The target is ribonuclease VapC, a toxin of bacterial toxin–antitoxin systems. The site considered here is made mostly of helices and loops, with charged side chains set among hydrophobic ones, and the binder is a 121-residue nanobody.

The target sequence is: MIAVDTNVLVRVLVDDPGQPAQIKAARTRVRHAKEVFVPQIVQAETVWVLESAYGLNKPAILDVLEHLLHNKAFVLQDDAIFQKALAAYRIGNADFADYLILAECQSADYELVTFDKRLAKAPGVTPIQP

The starting nanobody is: QVQLQESGGGLVQPGSSLRLSCAASGFTFDDYFMAWVRQAPGKGPEWVSSIEDEGFLIWYATSVKGRFSISRDNPSKTLYLQMNSLRPEDSAVYYCARPIFLAGSGGIYYRGQGTQVTVSS

This is the structural model for those sequences.
Amino acid sequence: MIAVDTNVLVRVLVDDPGQPAQIKAARTRVRHAKEVFVPQIVQAETVWVLESAYGLNKPAILDVLEHLLHNKAFVLQDDAIFQKALAAYRIGNADFADYLILAECQSADYELVTFDKRLAKAPGVTPIQP
Amino acid sequence: QVQLQESGGGLVQPGSSLRLSCAASGFTFDDYFMAWVRQAPGKGPEWVSSIEDEGFLIWYATSVKGRFSISRDNPSKTLYLQMNSLRPEDSAVYYCARPIFLAGSGGIYYRGQGTQVTVSS
Repeated sequence: MIAVDTNVLVRVLVDDPGQPAQIKAARTRVRHAKEVFVPQIVQAETVWVLESAYGLNKPAILDVLEHLLHNKAFVLQDDAIFQKALAAYRIGNADFADYLILAECQSADYELVTFDKRLAKAPGVTPIQP
Repeated sequence: QVQLQESGGGLVQPGSSLRLSCAASGFTFDDYFMAWVRQAPGKGPEWVSSIEDEGFLIWYATSVKGRFSISRDNPSKTLYLQMNSLRPEDSAVYYCARPIFLAGSGGIYYRGQGTQVTVSS
């Protein structure tokens, strides 16, 4: 089993015509390893890259996150936290990284405070008044 | 010129099986994800299944998981979809595609002309 950073994971998930050698190398390495570990920071950063660099909308991001969760090739750091974040992301309007933060705080029994009114709608979150 | 030519569709009864084929040319088939996408009349495109370049990563839409099987033969540059236990709701034009993303509906670089599958009693 190997770990992947964001650039390697994106090469596994996205068929980019401008990077054929990197794509081939990444997929070959993952295939040989059989399983890849995905750090929690990489989980959040991958969503940001797909949104900002590739223009994916939320339904497409959800497809990627479902793939990461359910394919045995991917071993997610703190998969219980990932699952909670994904469940909240499906129904909420904040960013996926915000729901990862929320799931971590809930697991540790901390109240999350935020300026983001969309995130504040979630249980266990308190808005800050300016 | 990327070319994708689907075949194997037809009119069948519920519970039947069909095997779709897609002949690919004009690109290095071995280097790309491939996918099946379907479109029923009056509906948007629906992603069915994807397979990575060497068949290691395979993903299915929930609606077909357990009934359909995607495969590829890189030497013959051919993509397949084995469809078992066909239902009337599987009726659609089926397209062979080069998708942008392995896992679903993110977009398609190329697709073929499609092959019609009709499941009717």

Every structure and outcome here comes from computation rather than measurement. Residues are numbered sequentially along each chain, without an antibody numbering scheme. Each candidate is made from, and compared with, the best design so far, called the working design. CDR1, CDR2 and CDR3 are the nanobody's binding loops.

## Candidate 1

Before I order p.Phe33Tyr/p.Glu54Asp, does it hurt binding? Yes, predicted binding suffers. The binder's Phe33, in CDR1, rests against target Leu13, Val14, Asp15 and Arg27, while its Glu54, in CDR2, lies along target Arg31. The variant cannot be placed reliably on the target. An added hydroxyl may crowd the first site, or the shorter acid may fall short of the second, but the pair leaves the cause open. The starting nanobody remains the working design.

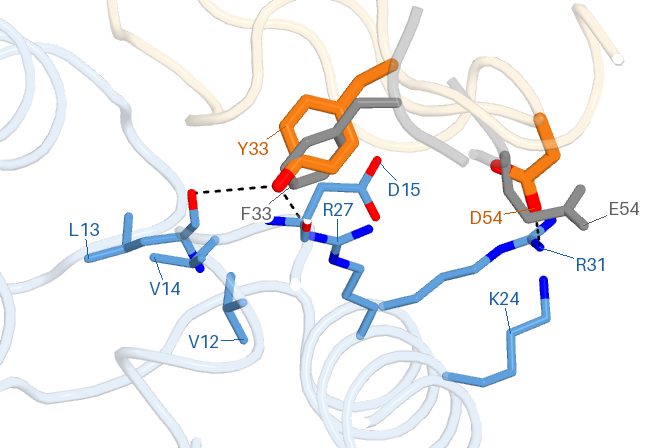
The p.Phe33Tyr/p.Glu54Asp mutations, with old side chains in gray, new ones in orange and target residues, including Leu13, Asp15, Arg27 and Arg31, in blue. Each close-up shows one of several predicted models, with close polar atoms joined by dashes; a bond that most other predictions lack is treated as absent in the text.

## Candidate 2

What does p.Phe33Val do to complex formation? It is predicted to disfavor it. Valine keeps binder position 33 hydrophobic, but is probably too small to span target Leu13, Val14, Asp15 and Arg27 as the ring does. This is an inference, since the variant's own contacts are uncertain. Phenylalanine stays.

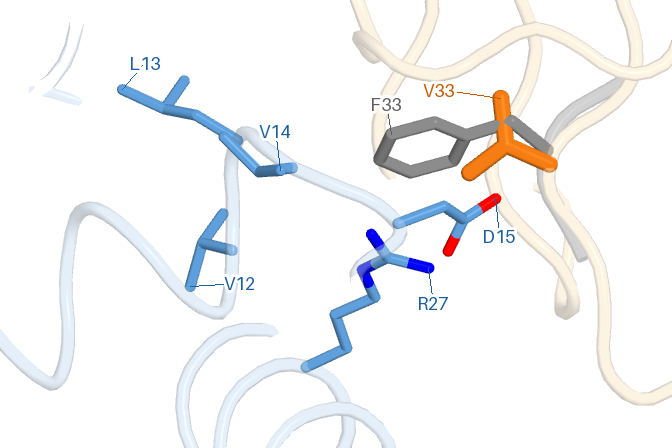
The p.Phe33Val mutation beside target Leu13, Val14, Asp15 and Arg27.

## Candidate 3

Does p.Tyr109Trp give the target a stronger partner than the working design? No, the prediction is a weaker one. The binder's Tyr109, in CDR3, leans on target Pro17, a common pairing of aromatic ring and proline. No dependable arrangement emerges with tryptophan, whose larger double ring may fit poorly beside this target loop. The mutation is dropped.

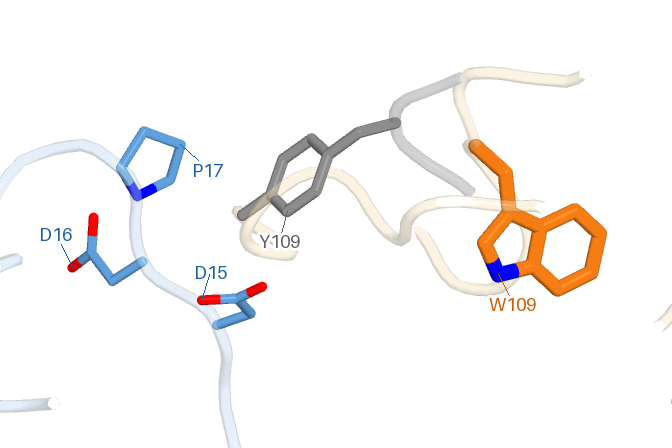
The p.Tyr109Trp variant laid onto the earlier design's pose, near target Asp15, Asp16 and Pro17.

## Candidate 4

What is the predicted effect of p.Leu57Trp on binding? Negative. The binder's Leu57, in CDR2, makes a hydrophobic contact with Phe74 on a target strand. Where tryptophan would settle is unclear, but it may need more room than this spot offers. Leucine is kept.

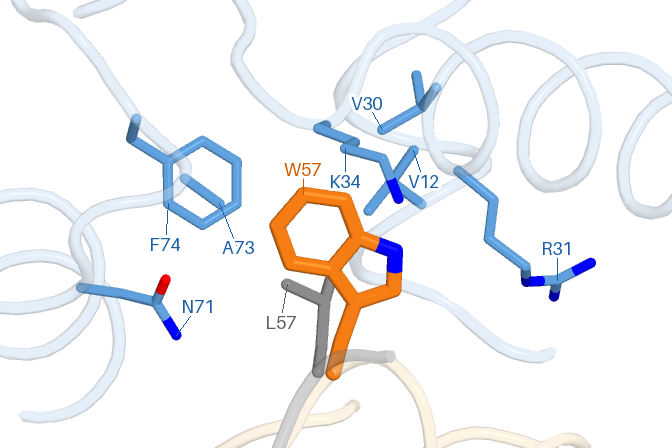
The p.Leu57Trp mutation with target Val12, Val30, Asn71, Ala73 and Phe74.

## Candidate 5

Tighter or looser binding after p.Phe56Gln/p.Ile100Asn? Looser, as modelled. The binder's Phe56, in CDR2, covers target Arg31, Lys34 and Ala73, and its Ile100, in CDR3, shares a backbone-to-backbone hydrogen bond with target Asp15. Both become polar, and the variant has no well-defined position. Asparagine could in principle make the same backbone bond, so lost packing or a changed loop shape may be responsible. Neither mutation is isolated, and neither is kept.

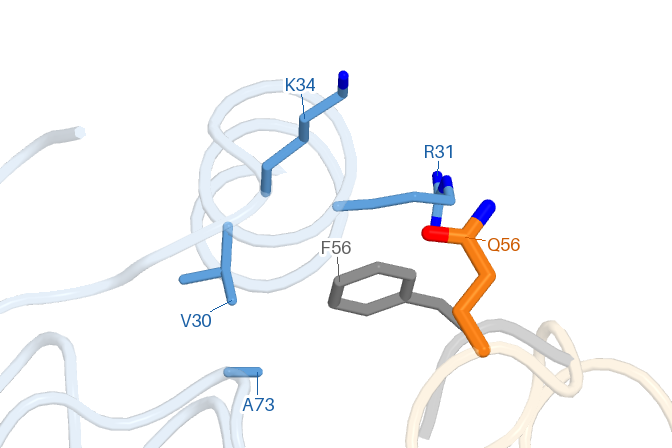
The p.Phe56Gln mutation beside target Val30, Arg31, Lys34 and Ala73.

## Candidate 6

Is p.Ala103Lys something I'd regret ordering? Probably, as computed binding gets worse. The binder's Ala103, in CDR3, sits against His67 on a target helix. Lysine's contacts cannot be established, but a long, charged chain may be hard to accommodate where a methyl group fits, even with acidic target residues nearby. Alanine stays.

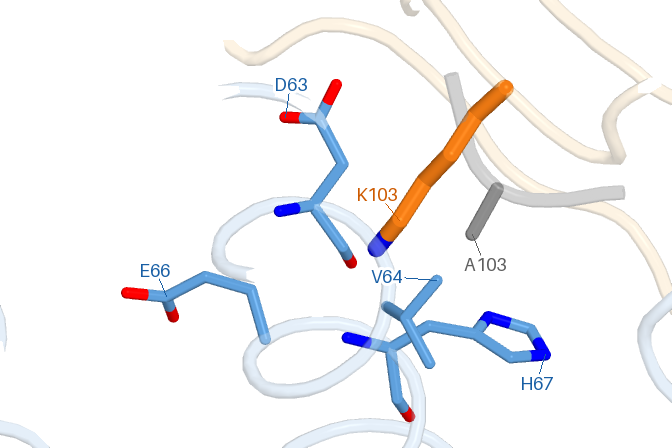
The p.Ala103Lys variant overlaid on the earlier design's pose, near target Asp63, Glu66 and His67.

## Candidate 7

Before p.Leu102Tyr/p.Gly104Ala goes on the order sheet, does it harm binding? Yes, binding is expected to suffer. In CDR3, the binder's Leu102 bonds backbone to backbone with target Leu13, and its Gly104 only grazes target Asp63. The variant gives no trustworthy complex. Extra bulk at 102 or reduced flexibility at 104 could disturb the loop, and the two cannot be separated here. The working design is unchanged.

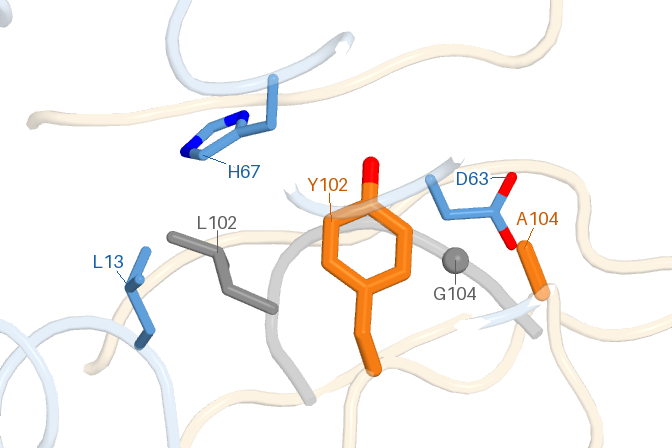
The p.Leu102Tyr/p.Gly104Ala variant laid onto the earlier design's pose, with target Leu13, Asp63 and His67.

## Candidate 8

How does complex formation fare with p.Phe56His/p.Tyr109Ser? It is predicted to be disfavored. The binder gives up the phenyl ring lying on target Arg31, Lys34 and Ala73, along with the tyrosine ring on target Pro17. The smaller, more polar replacements plausibly pack less well, though their placement and their separate effects are unknown. Both are set aside.

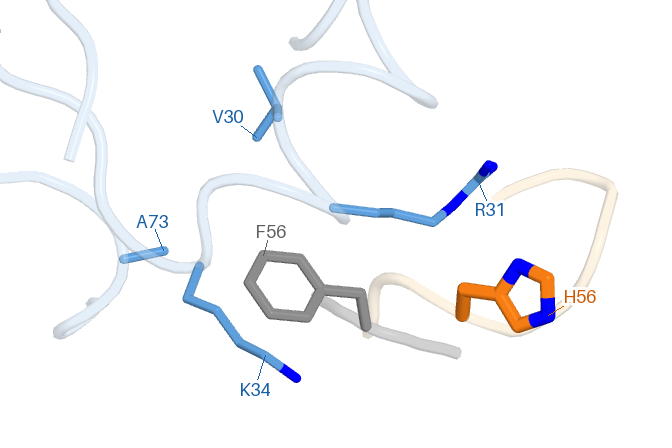
The p.Phe56His mutation near target Val30, Arg31, Lys34 and Ala73.

## Candidate 9

Could you check whether p.Trp59Arg makes the nanobody a stronger partner? It makes a weaker one, by prediction. The binder's Trp59, in CDR2, lies against target His67. Arginine substitutes a flexible, charged chain for a broad aromatic face, which probably suits the histidine less well, although the new geometry is unresolved. Tryptophan remains.

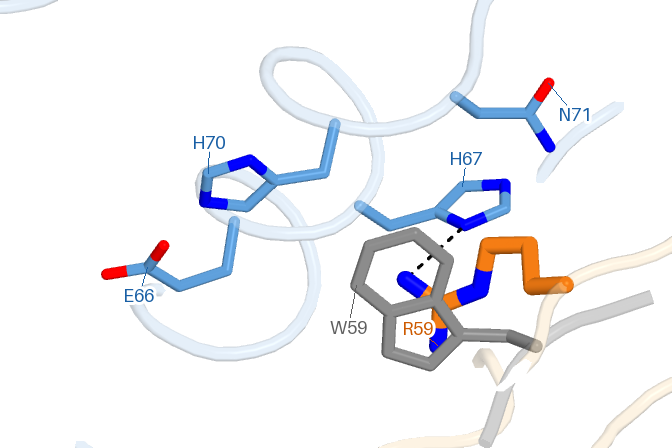
The p.Trp59Arg mutation beside target Glu66, His67, His70 and Asn71.

## Candidate 10

What is the computed effect of p.Tyr32His/p.Tyr109Arg on binding? Positive. In CDR1, the binder's Tyr32 only brushes target Asp15, whereas His32 forms a hydrogen bond with it. The binder's Arg109 keeps tyrosine's contact with target Pro17 and adds a hydrogen bond to the backbone of target Asp15.

Both new side chains can donate hydrogen bonds, which suits a loop offering carboxylate and carbonyl oxygens. That probably explains the gain, though this pair alone cannot show which mutation supplies it. Both enter the working design.

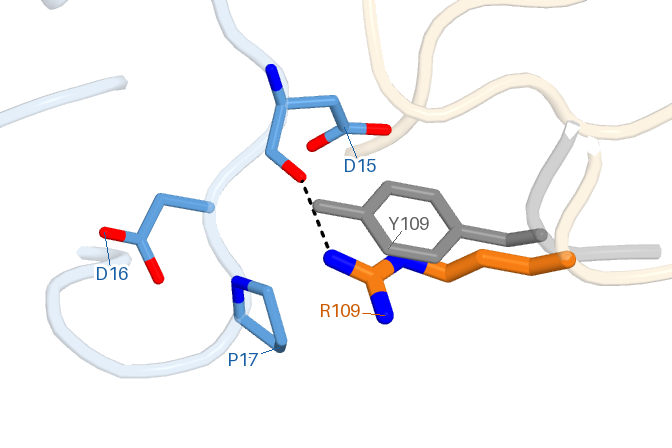
The p.Tyr109Arg mutation beside target Asp15, Asp16 and Pro17.

## Candidate 11

Is binding tighter or looser after p.Asp30Glu/p.Pro99Arg? Far looser, in the prediction. The binder's Asp30, in CDR1, has no consistent contact with the target, and its Pro99, in CDR3, scarcely reaches target Asp15. The variant cannot be positioned with confidence, and these contacts do not explain so large a loss. One possibility is that proline holds CDR3 in shape. Neither mutation goes forward.

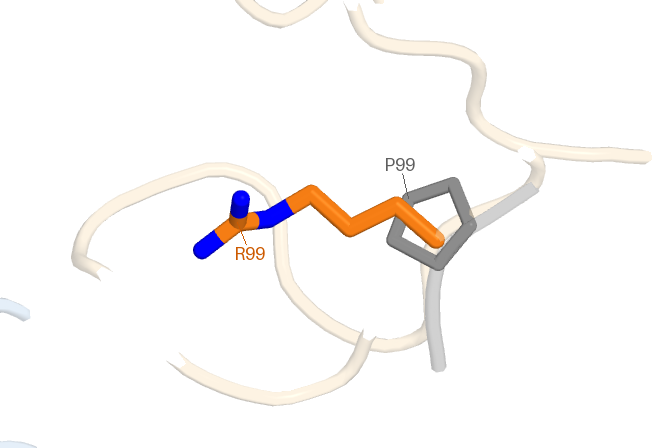
The p.Pro99Arg mutation, with no target residue close enough to be drawn.

## Candidate 12

Would I regret ordering p.His32Phe/p.Leu102Gly? Probably, since modelled binding gets much worse. Phenylalanine cannot make the side-chain hydrogen bond that the binder's His32 offers target Asp15. Glycine removes the binder's Leu102 side chain, which now lies against target Leu13, and may loosen the backbone bond between them. With no reliable structure for the variant, either loss or both could matter. The pair is discarded.

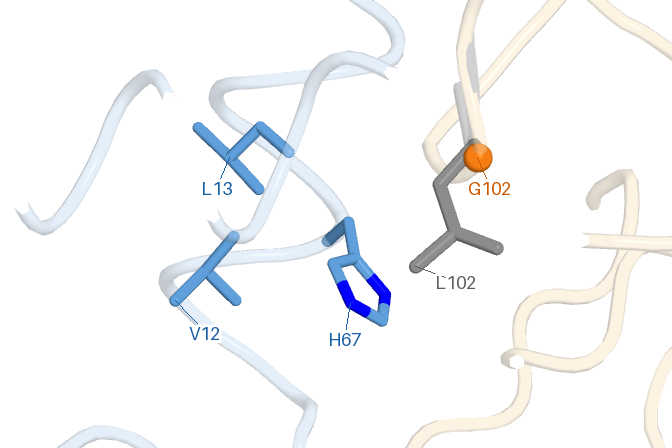
The p.Leu102Gly mutation near target Val12, Leu13 and His67.

## Candidate 13

Before I order p.Phe56Glu, tell me, does it hurt binding? Yes, predicted binding suffers badly. In the working design, the binder's Phe56 lies across target Val30, Arg31, Lys34 and Ala73, while glutamate's placement is uncertain. An acid might seem a natural partner for arginine and lysine, but their long hydrocarbon stems, together with valine and alanine, appear to form a surface better suited to a nonpolar ring. Phenylalanine stays.

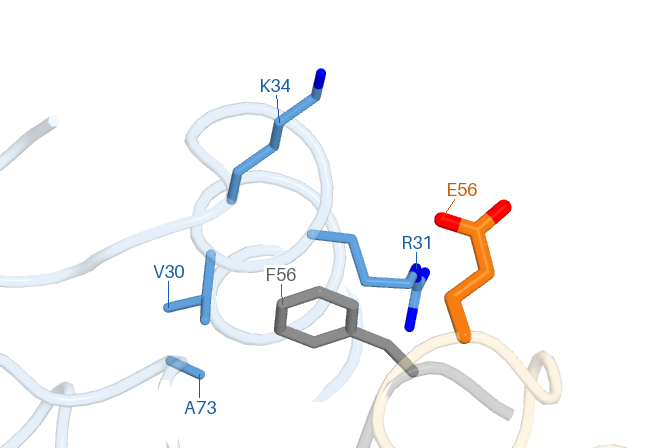
The p.Phe56Glu mutation beside target Val30, Arg31, Lys34 and Ala73.

## Candidate 14

What happens to complex formation with p.Leu102Lys? It is predicted to be strongly disfavored. The binder's Leu102 meets target Leu13 through both packing and a backbone hydrogen bond. Lysine has the same backbone groups, yet yields no settled complex. The side chain therefore seems to matter too, perhaps because burying a charge beside target Leu13 is costly. Leucine is retained.

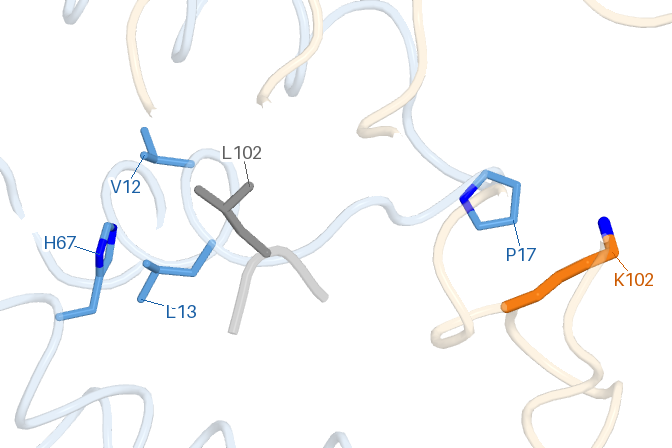
The p.Leu102Lys variant overlaid on the earlier design's pose, with target Val12, Leu13, Pro17 and His67.

## Candidate 15

Does p.Phe101Val give the target a stronger partner than the working design? Yes, the prediction is a stronger one. The binder's Phe101, in CDR3, touches target Val14, Tyr54 and Leu56, while Val101 touches only Leu56. Elsewhere, binder His32 gains packing against target Asp15 and binder Ala103 against target His67, while binder Arg109 loses its contact with target Pro17.

The smaller side chain may let the neighboring loops seat better, outweighing the contacts it gives up. Val101 joins the working design.

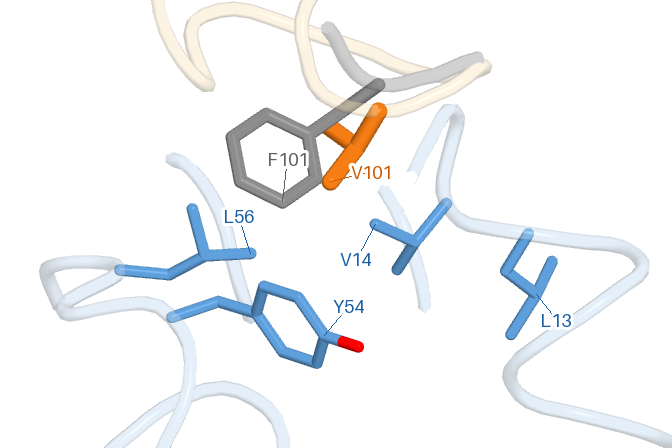
The p.Phe101Val mutation among target Leu13, Val14, Tyr54 and Leu56.

## Candidate 16

How is p.His32Tyr expected to affect binding? Negatively. The binder's His32 both hydrogen-bonds to target Asp15 and rests against it, whereas the restored tyrosine hardly meets it. A new contact between binder Trp47 and target Asp63 does not make up the difference. This single mutation isolates the value of histidine, whose compact ring seems to put a donor where the aspartate can use it. His32 stays.

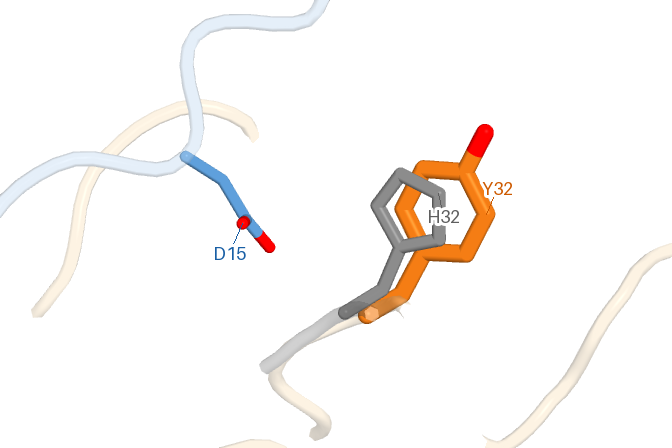
The p.His32Tyr mutation beside target Asp15.

## Candidate 17

Tighter or looser after p.Ser105Ile? Predicted binding is looser. The binder's Ser105, in CDR3, hydrogen-bonds through its backbone to Asp63 on a target helix. Isoleucine loses that bond and makes only glancing contact. Its branched, nonpolar side chain may keep the loop from approaching the carboxylate. Serine is kept.

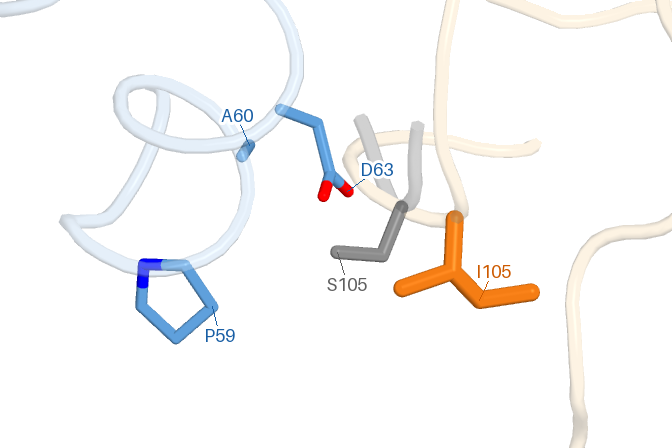
The p.Ser105Ile mutation near target Pro59, Ala60 and Asp63.

## Candidate 18

Is p.Arg109Tyr something I'd regret ordering? No, it improves predicted binding. Tyrosine at binder position 109 preserves the hydrogen bond to the backbone of target Asp15 and also packs against that residue. Elsewhere, binder Asp53 gains a salt bridge with target Arg31. The mutation is carried forward.

This restores the starting residue, which in the starting nanobody leans on target Pro17 instead, so its contacts seem to depend on the rest of the interface. It also suggests that the gain in candidate 10 owes more to His32 than to Arg109.

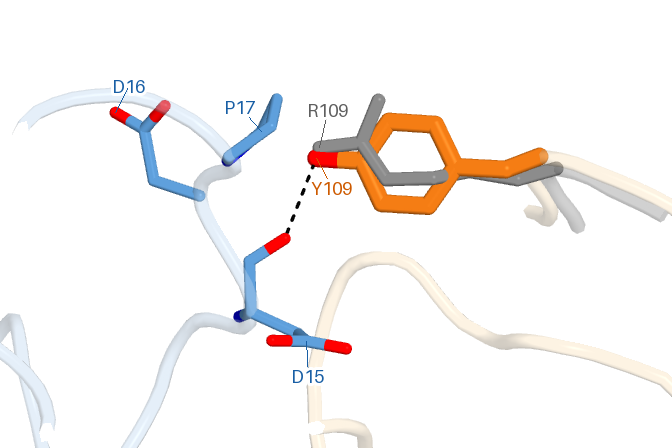
The p.Arg109Tyr mutation beside target Asp15, Asp16 and Pro17.

## What does this target want from a binder?

The best design overall is candidate 18, which differs from the start by p.Tyr32His/p.Phe101Val. It is predicted to bind far better than the start, and its interface is modelled with confidence.

Its sequence is: QVQLQESGGGLVQPGSSLRLSCAASGFTFDDHFMAWVRQAPGKGPEWVSSIEDEGFLIWYATSVKGRFSISRDNPSKTLYLQMNSLRPEDSAVYYCARPIVLAGSGGIYYRGQGTQVTVSS

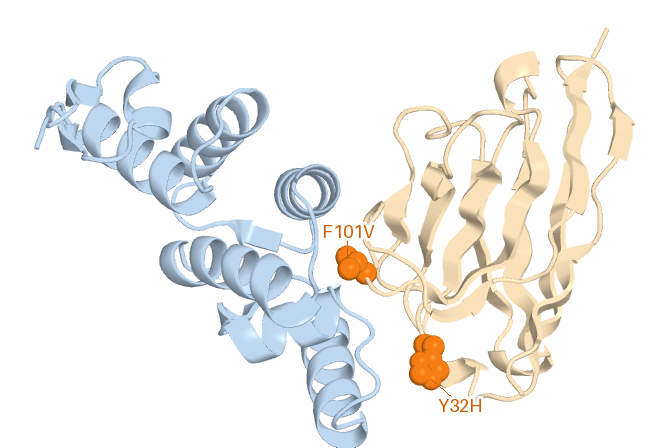
The whole final complex, with the target in pale blue, the binder in pale orange and the side chains that differ from the start as orange spheres.

The predictions favor a binder that closely engages the target stretch from Leu13 to Asp15. The binder's His32, Tyr109 and the backbones of its Phe33 and Ile100 all hydrogen-bond with target Asp15, while its Leu102 pairs backbone to backbone with target Leu13. Among the binder residues tried, histidine is preferred at 32, compact valine at 101 and, with those in place, tyrosine at 109.

Around this center, they favor nonpolar binder side chains of fitting size: Phe33 against that same target stretch, Phe56 across target Arg31, Lys34 and Ala73, and Trp59 and Ala103 against target His67. The binder's small, polar Ser105 suits target Asp63. Its acidic Glu52 and Asp53 form salt bridges with target Arg31, and Asp53 also with target Arg27, although no candidate tests those two acids.

The predictions argue against a charge in place of the binder's nonpolar residues at 56, 59, 102 and 103, with especially large losses for glutamate at 56 and lysine at 102. They also disfavor tryptophan at 57 or 109, isoleucine at 105, and shrinking the ring at 33 to valine.